Mutating a nanobody against an HdeA/HdeB family protein

The target is an HdeA/HdeB family protein from Rhodobacterales: MRVLAMIAVIGMTASGSVAQDVDKCALTETWFNAAVQARLDGDTIGTVRRALRKDMDRTAAEQLAEFVFALPEEALTPEVAKAARTQCEAL

The starting nanobody, numbered sequentially rather than by an antibody scheme: QLQLVESGGGLVQAGGSLRLSCTASGSTGPMGWFRQGPGKEREFVAYISATDGWTYYADSVKGRFTISRDNAKNTLYLQMNSLKSEDTAVYYCAATRPGTGDPDVWGKGTRVTVSS

Predicted complex (target, then binder):
Amino acid sequence: MRVLAMIAVIGMTASGSVAQDVDKCALTETWFNAAVQARLDGDTIGTVRRALRKDMDRTAAEQLAEFVFALPEEALTPEVAKAARTQCEAL
Amino acid sequence: QLQLVESGGGLVQAGGSLRLSCTASGSTGPMGWFRQGPGKEREFVAYISATDGWTYYADSVKGRFTISRDNAKNTLYLQMNSLKSEDTAVYYCAATRPGTGDPDVWGKGTRVTVSS
């Protein structure tokens, strides 16, 4: 499955609704992994932002995409998404 | 044009704490700290998102350093605890312009020296 298709799972929580039977923090990890992989695949920040916008509000999509694209190259590993999930669970 | 000014560096004994500040002249995207020790290449320390508070740390500083920002003051902070001699470096603030993924705006740095 292509990276952008993984982002599509996001829509249930990005609408601002608590997704009924999905783990929001697990979805956060999925979103970060997809954005990291998209950057590694050479996708543009604009493409990633637009894909995320299908499933979350504009501000959330911009924040996630900007953060991932500003990371140093050595940080483009699954550890970024794990950290985001941990921060989500601590809320 | 966007400018960054760091402050708060100084001399501190091992085990001590310092708080660095970086004031931006305007709005930014993600911001972070990098450092360059004597004879070393500049290395990543920590990054923080513009408003959602997402953070990421280099392994060498996890649990000891905390990055934060106050967007009302356009100010980025780095709280450094349990300082070690290997933390001795010039610390640089870096920022992206809003809507970009390129941390291409840099401060001039503030020096931190950790003595044994």

All structures here are computed rather than measured, so read every effect on binding as a prediction.

1. We begin with S to F at position 49, in the binder's CDR2, where serine rests against target F67. The variant shows far poorer predicted binding than its parent, the starting design. No reliable bound arrangement emerges, perhaps because a phenyl ring cannot fit where the small serine sits. S49 stays.

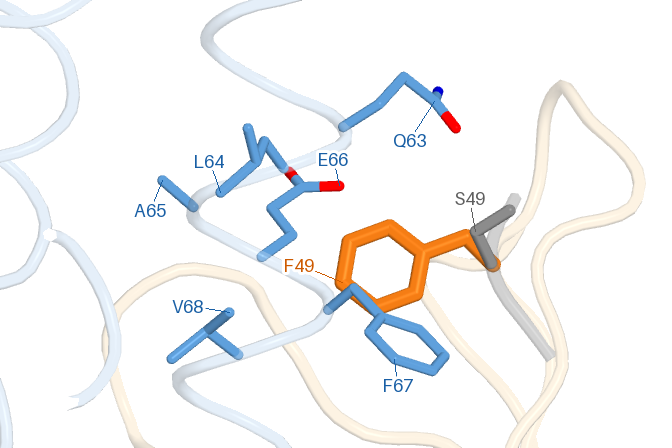
S to F at position 49, laid onto the parent's pose near target Q63, E66 and F67, with the old side chain gray, the new one orange and target residues blue. Only one of the repeated predictions is pictured each time, with dashes for its possible hydrogen bonds; the text counts only contacts that most of the models share.

2. Next come D to S at position 52 and Y to R at position 56. D52 touches target Q63, while Y56 lies across target F67, L71, A75, E79, V80 and A83. With these mutations, predicted binding is far down on the parent. The binder finds no convincing placement. Putting a charge on that largely nonpolar patch is a plausible cause, though the two effects cannot be separated. Neither is kept.

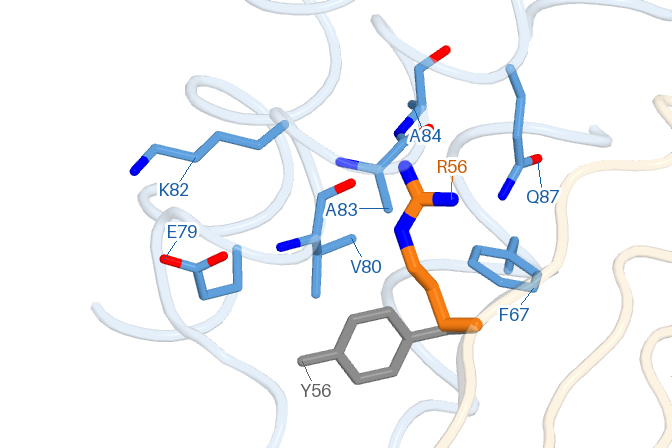
Y to R at position 56, laid onto the parent's pose near target F67, V80 and A83.

3. Consider W to K at position 54, T to W at position 100 and G to W at position 101. W54 covers target T28, F32, F67, A84 and Q87; the two CDR3 residues only graze the surface around target I45 and E66. Should these be adopted, the target is expected to be held far more weakly. No dependable complex results, and either lost aromatic packing or a crowded CDR3 could be responsible. The parent stands.

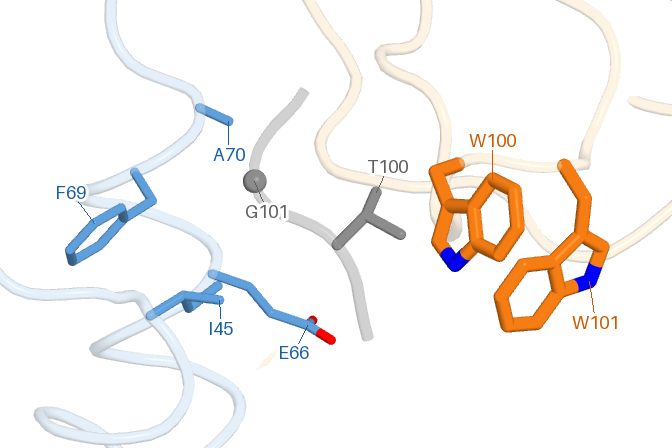
T to W at position 100 and G to W at position 101, laid onto the parent's pose near target I45, E66, F69 and A70.

4. This variant pairs P to T at position 30, in CDR1, with R to Y at position 97, in CDR3. P30 contacts target E66, F67 and A70; R97 has no lasting partner. The computed verdict is beneficial, and this becomes the parent. The T30 backbone hydrogen-bonds to target E66, which Y97 merely brushes. Binder T96 also bonds to E66, and binder Y47 gains a bond to the target's A70 backbone and contact with P72. Threonine may help by supplying the backbone NH that proline lacks, but neither mutation is tested alone.

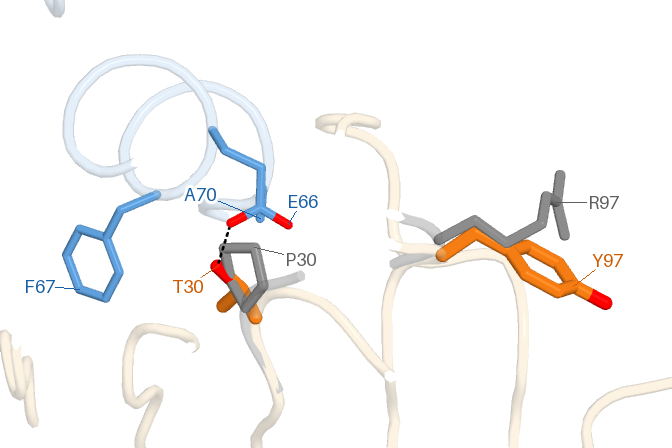
P to T at position 30 and R to Y at position 97, with target E66, F67 and A70.

5. Now take T to S at position 100, where threonine skims target I45 and E66. The mutant looks like an improvement in the prediction and is carried forward. Serine keeps the hydroxyl, sheds a methyl and skims the same residues, so the contacts do not explain the gain.

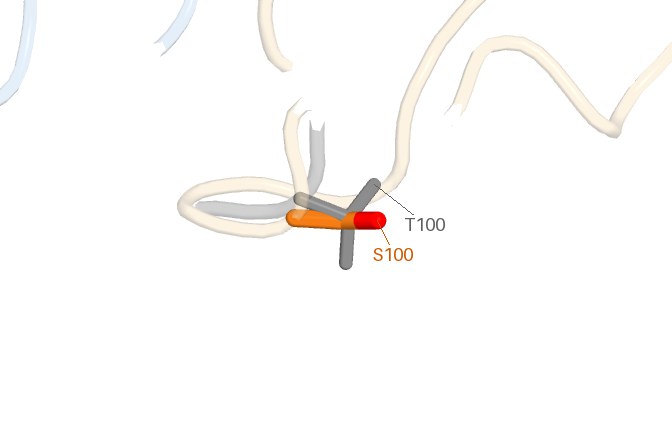
T to S at position 100, with no target residue near enough to draw.

6. The mutations are D to L at position 52, W to F at position 54 and P to F at position 103. D52 meets target Q63, W54 spans the patch around target F32 and F67, and P103 touches target A70. Upon mutation, the complex is predicted to form far less readily. L52 contacts target A60 and Q63, and F103 stays on A70, but F54 retains only F32 and F67. Binder T30, Y47 and S49 also lose packing. The smaller ring at position 54 is one likely contributor. All three are dropped.

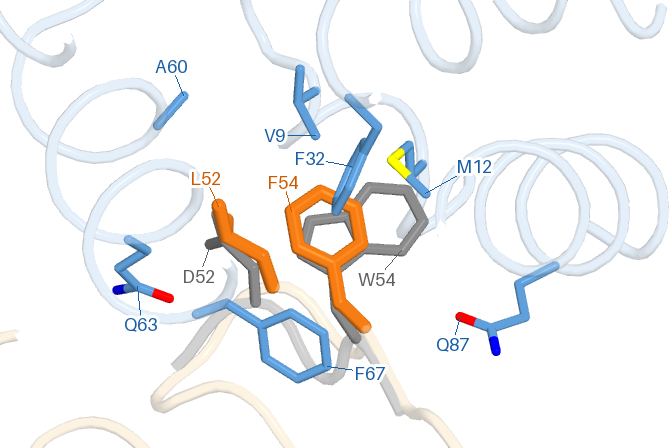
W to F at position 54 and D to L at position 52, with target F32, A60, Q63 and F67.

7. We combine Y to L at position 47, P to H at position 98 and G to I at position 101. Y47, at the start of CDR2, contacts target F67, A70, L71 and P72; P98 grazes target E66; G101 bonds to target A70, backbone to backbone. The variant shows better predicted binding and becomes the parent. L47 keeps F67, A70 and L71 but gives up P72 and tyrosine's hydrogen bond. H98 still only grazes E66, I101 adds target F69, and binder T30 gains hydrogen bonding to E66. This comparison alone cannot assign the credit.

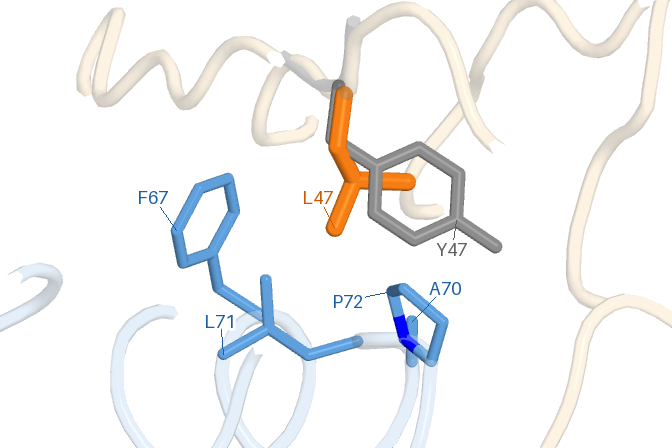
Y to L at position 47, with target F67, A70, L71 and P72.

8. L to S at position 47 replaces the side chain lying against target F67, A70 and L71. Predicted binding is sharply down against the parent, with no well-defined complex. Serine is probably too small and polar to cover these hydrophobic residues. L47 remains.

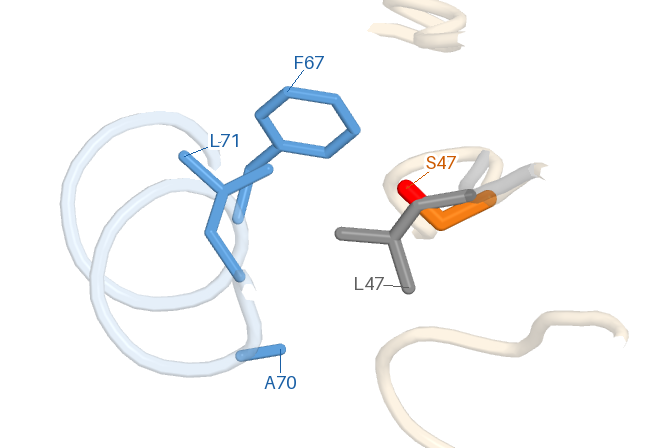
L to S at position 47, laid onto the parent's pose near target F67, A70 and L71.

9. Within CDR2 we make T to S at position 51, G to Y at position 53 and W to L at position 54. T51 hydrogen-bonds to target Q63, G53 brushes target Q87, and W54 covers its broad patch. Should these be adopted, a much weaker hold is expected, so the parent stays. S51 keeps the side-chain bond but loses the backbone one, binder D52 slips off Q63, and Y53 makes only glancing contact. L54 misses target T28, A84 and Q87, as phenylalanine does, again suggesting that the large indole matters.

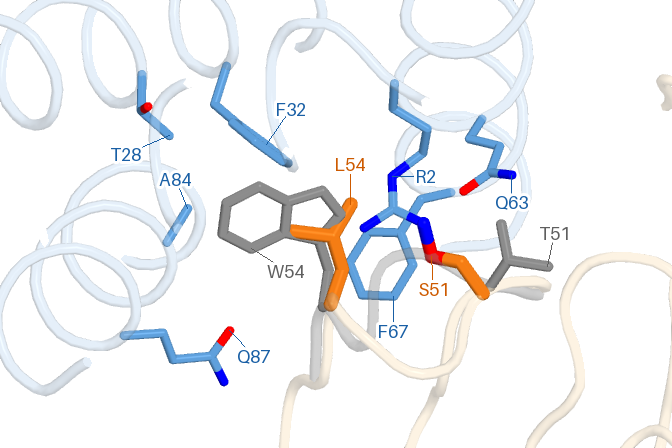
W to L at position 54 and T to S at position 51, with target T28, F32, Q63, F67 and Q87.

10. H to P at position 98 restores the starting residue where histidine lightly touches target E66. The computed verdict is detrimental, and H98 is retained. Proline touches E66 just as lightly, while binder D52 loses its packing against target Q63. Local contacts do not explain the preference; proline may restrict the loop's shape.

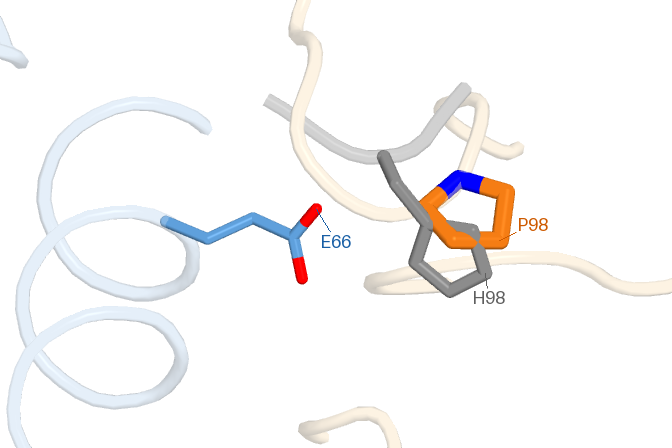
H to P at position 98, with target E66.

11. L to N at position 47 revisits the leucine facing target F67, A70 and L71. In the model, this mutant looks like a large step backward, and it is discarded. No trustworthy binding mode appears. Asparagine is close to leucine in size, so its polarity is the likelier problem.

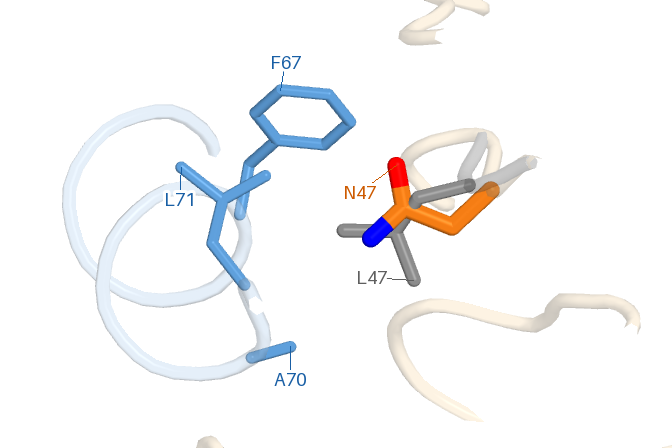
L to N at position 47, laid onto the parent's pose near target F67, A70 and L71.

12. Take T to F at position 30 with S to L at position 49. T30 hydrogen-bonds to target E66 and contacts F67 and A70; S49 also meets F67. Upon these mutations, the complex is predicted to form much less readily, and the binder has no settled position. Both replacements add bulk beside F67 and remove a hydroxyl, so crowding or lost hydrogen bonding may be responsible. Neither is kept.

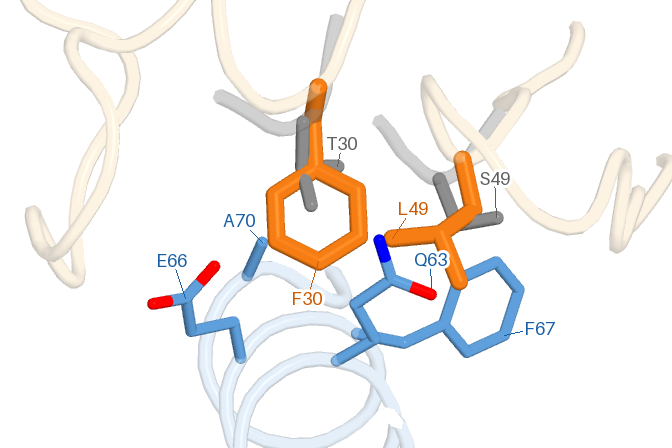
T to F at position 30 and S to L at position 49, with target Q63, E66, F67 and A70.

13. This variant carries T to V at position 30, L to Y at position 47 and D to L at position 52. The old residues respectively bond to target E66, cover target F67, A70 and L71, and touch target Q63. It shows poorer predicted binding and is set aside. V30 keeps the packing without the E66 bonds, Y47 regains its A70 bond and P72, and L52 reaches target A60. Binder W54 trades target T28, A84 and Q87 for Q63 and L64. The lost bonds and shifted tryptophan may outweigh the additions.

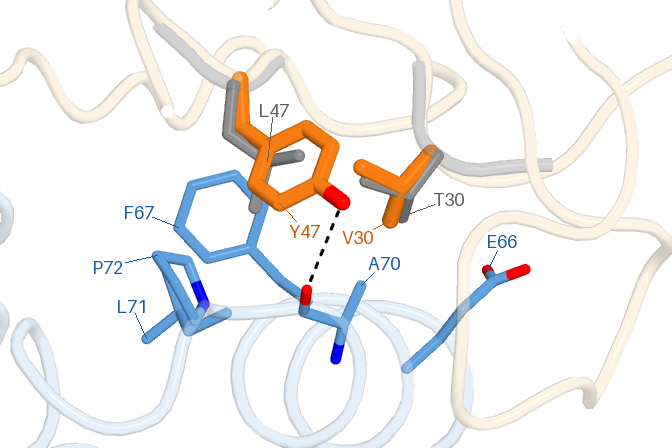
L to Y at position 47 and T to V at position 30, with target E66, F67, A70, L71 and P72.

14. P to F at position 103 now comes alone, where proline just reaches target A70. Predicted binding is about flat against the parent. F103 sits more fully on A70, but binder T30 loses its bonds to target E66, and the two effects may cancel. P103 stays.

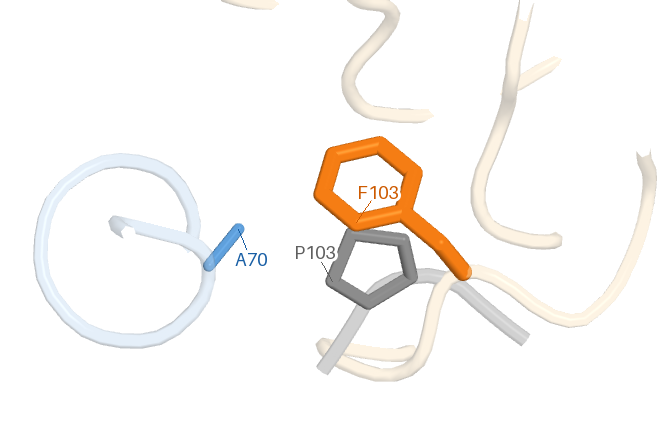
P to F at position 103, with target A70.

15. I to G at position 101 changes a residue that leans on target F69 and bonds to the A70 backbone. Should it be adopted, the target is predicted to be held more tightly, so this becomes the parent. Glycine gives up F69 but keeps the bond. The backbone of binder G99 now bonds to target R49, and binder P103 settles against A70. Glycine's flexibility probably lets CDR3 seat better.

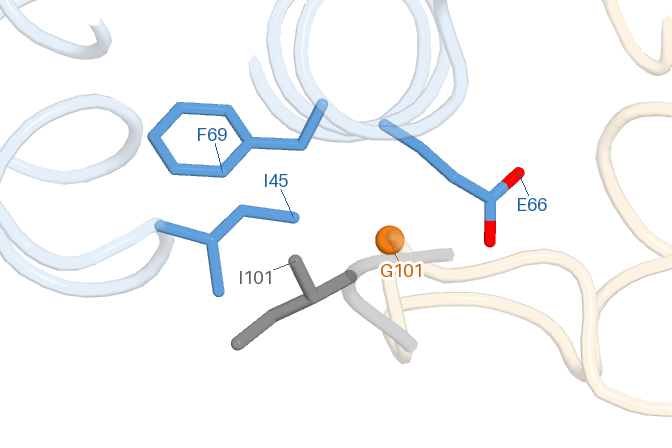
I to G at position 101, with target I45, E66 and F69.

16. T to S at position 51 alters a residue that bonds to target Q63 through both backbone and side chain. The computed verdict is inconsequential, and T51 stays. Serine preserves both bonds, so the methyl seems dispensable. This points toward positions 53 and 54 as the source of the loss in variant 9.

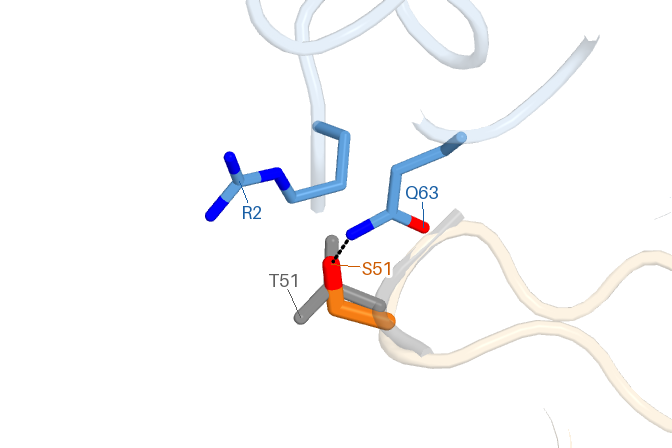
T to S at position 51, with target R2 and Q63.

17. Consider L to Y at position 47, D to E at position 52 and S to T at position 100. L47 covers target F67, A70 and L71, while the backbones of D52 and S100 bond to target Q63 and E66 respectively. The modelled mutant looks like a large step backward and is not kept. Y47 recovers P72 and the A70 bond, but E52 and T100 lose those backbone bonds. These losses may contribute, consistent with the preference for serine in variant 5.

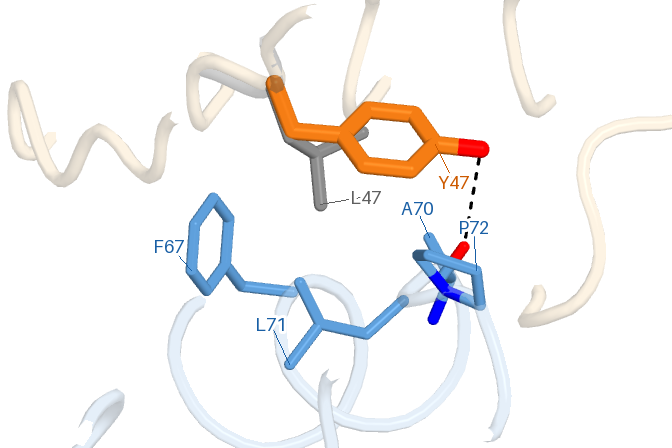
L to Y at position 47, with target F67, A70, L71 and P72.

The best design is variant 15, predicted to bind far better than the start. It carries the new residues T30, L47, Y97, H98 and S100: QLQLVESGGGLVQAGGSLRLSCTASGSTGTMGWFRQGPGKEREFVALISATDGWTYYADSVKGRFTISRDNAKNTLYLQMNSLKSEDTAVYYCAATYHGSGDPDVWGKGTRVTVSS

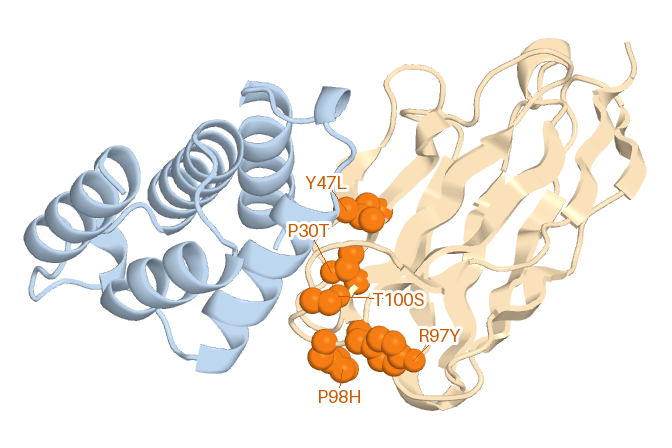
The whole final complex, with the target pale blue, the binder pale orange and side chains that differ from the start as orange spheres.

For this target, the predictions favor a binder that covers the nonpolar helical surface around F67 and hydrogen-bonds to the polar residues beside it. Binder W54 and Y56 provide broad aromatic cover, although their replacements are tested only alongside other mutations. Position 47 needs a hydrophobic side chain: leucine and tyrosine both support a modelled complex, but are never compared in isolation. Small hydroxyl-bearing residues suit position 30 at target E66, position 49 at target F67 and position 51 at target Q63. In CDR3, the predictions favor H98, S100 and G101, in a loop whose backbone bonds to target R49, E66 and A70.

They argue against small polar residues at position 47, bulk at position 49 and, less directly, smaller or charged replacements at positions 54 and 56. Nor do they reward extra packing for its own sake: a larger side chain at position 101 or 103 touches more of the target without improving predicted binding.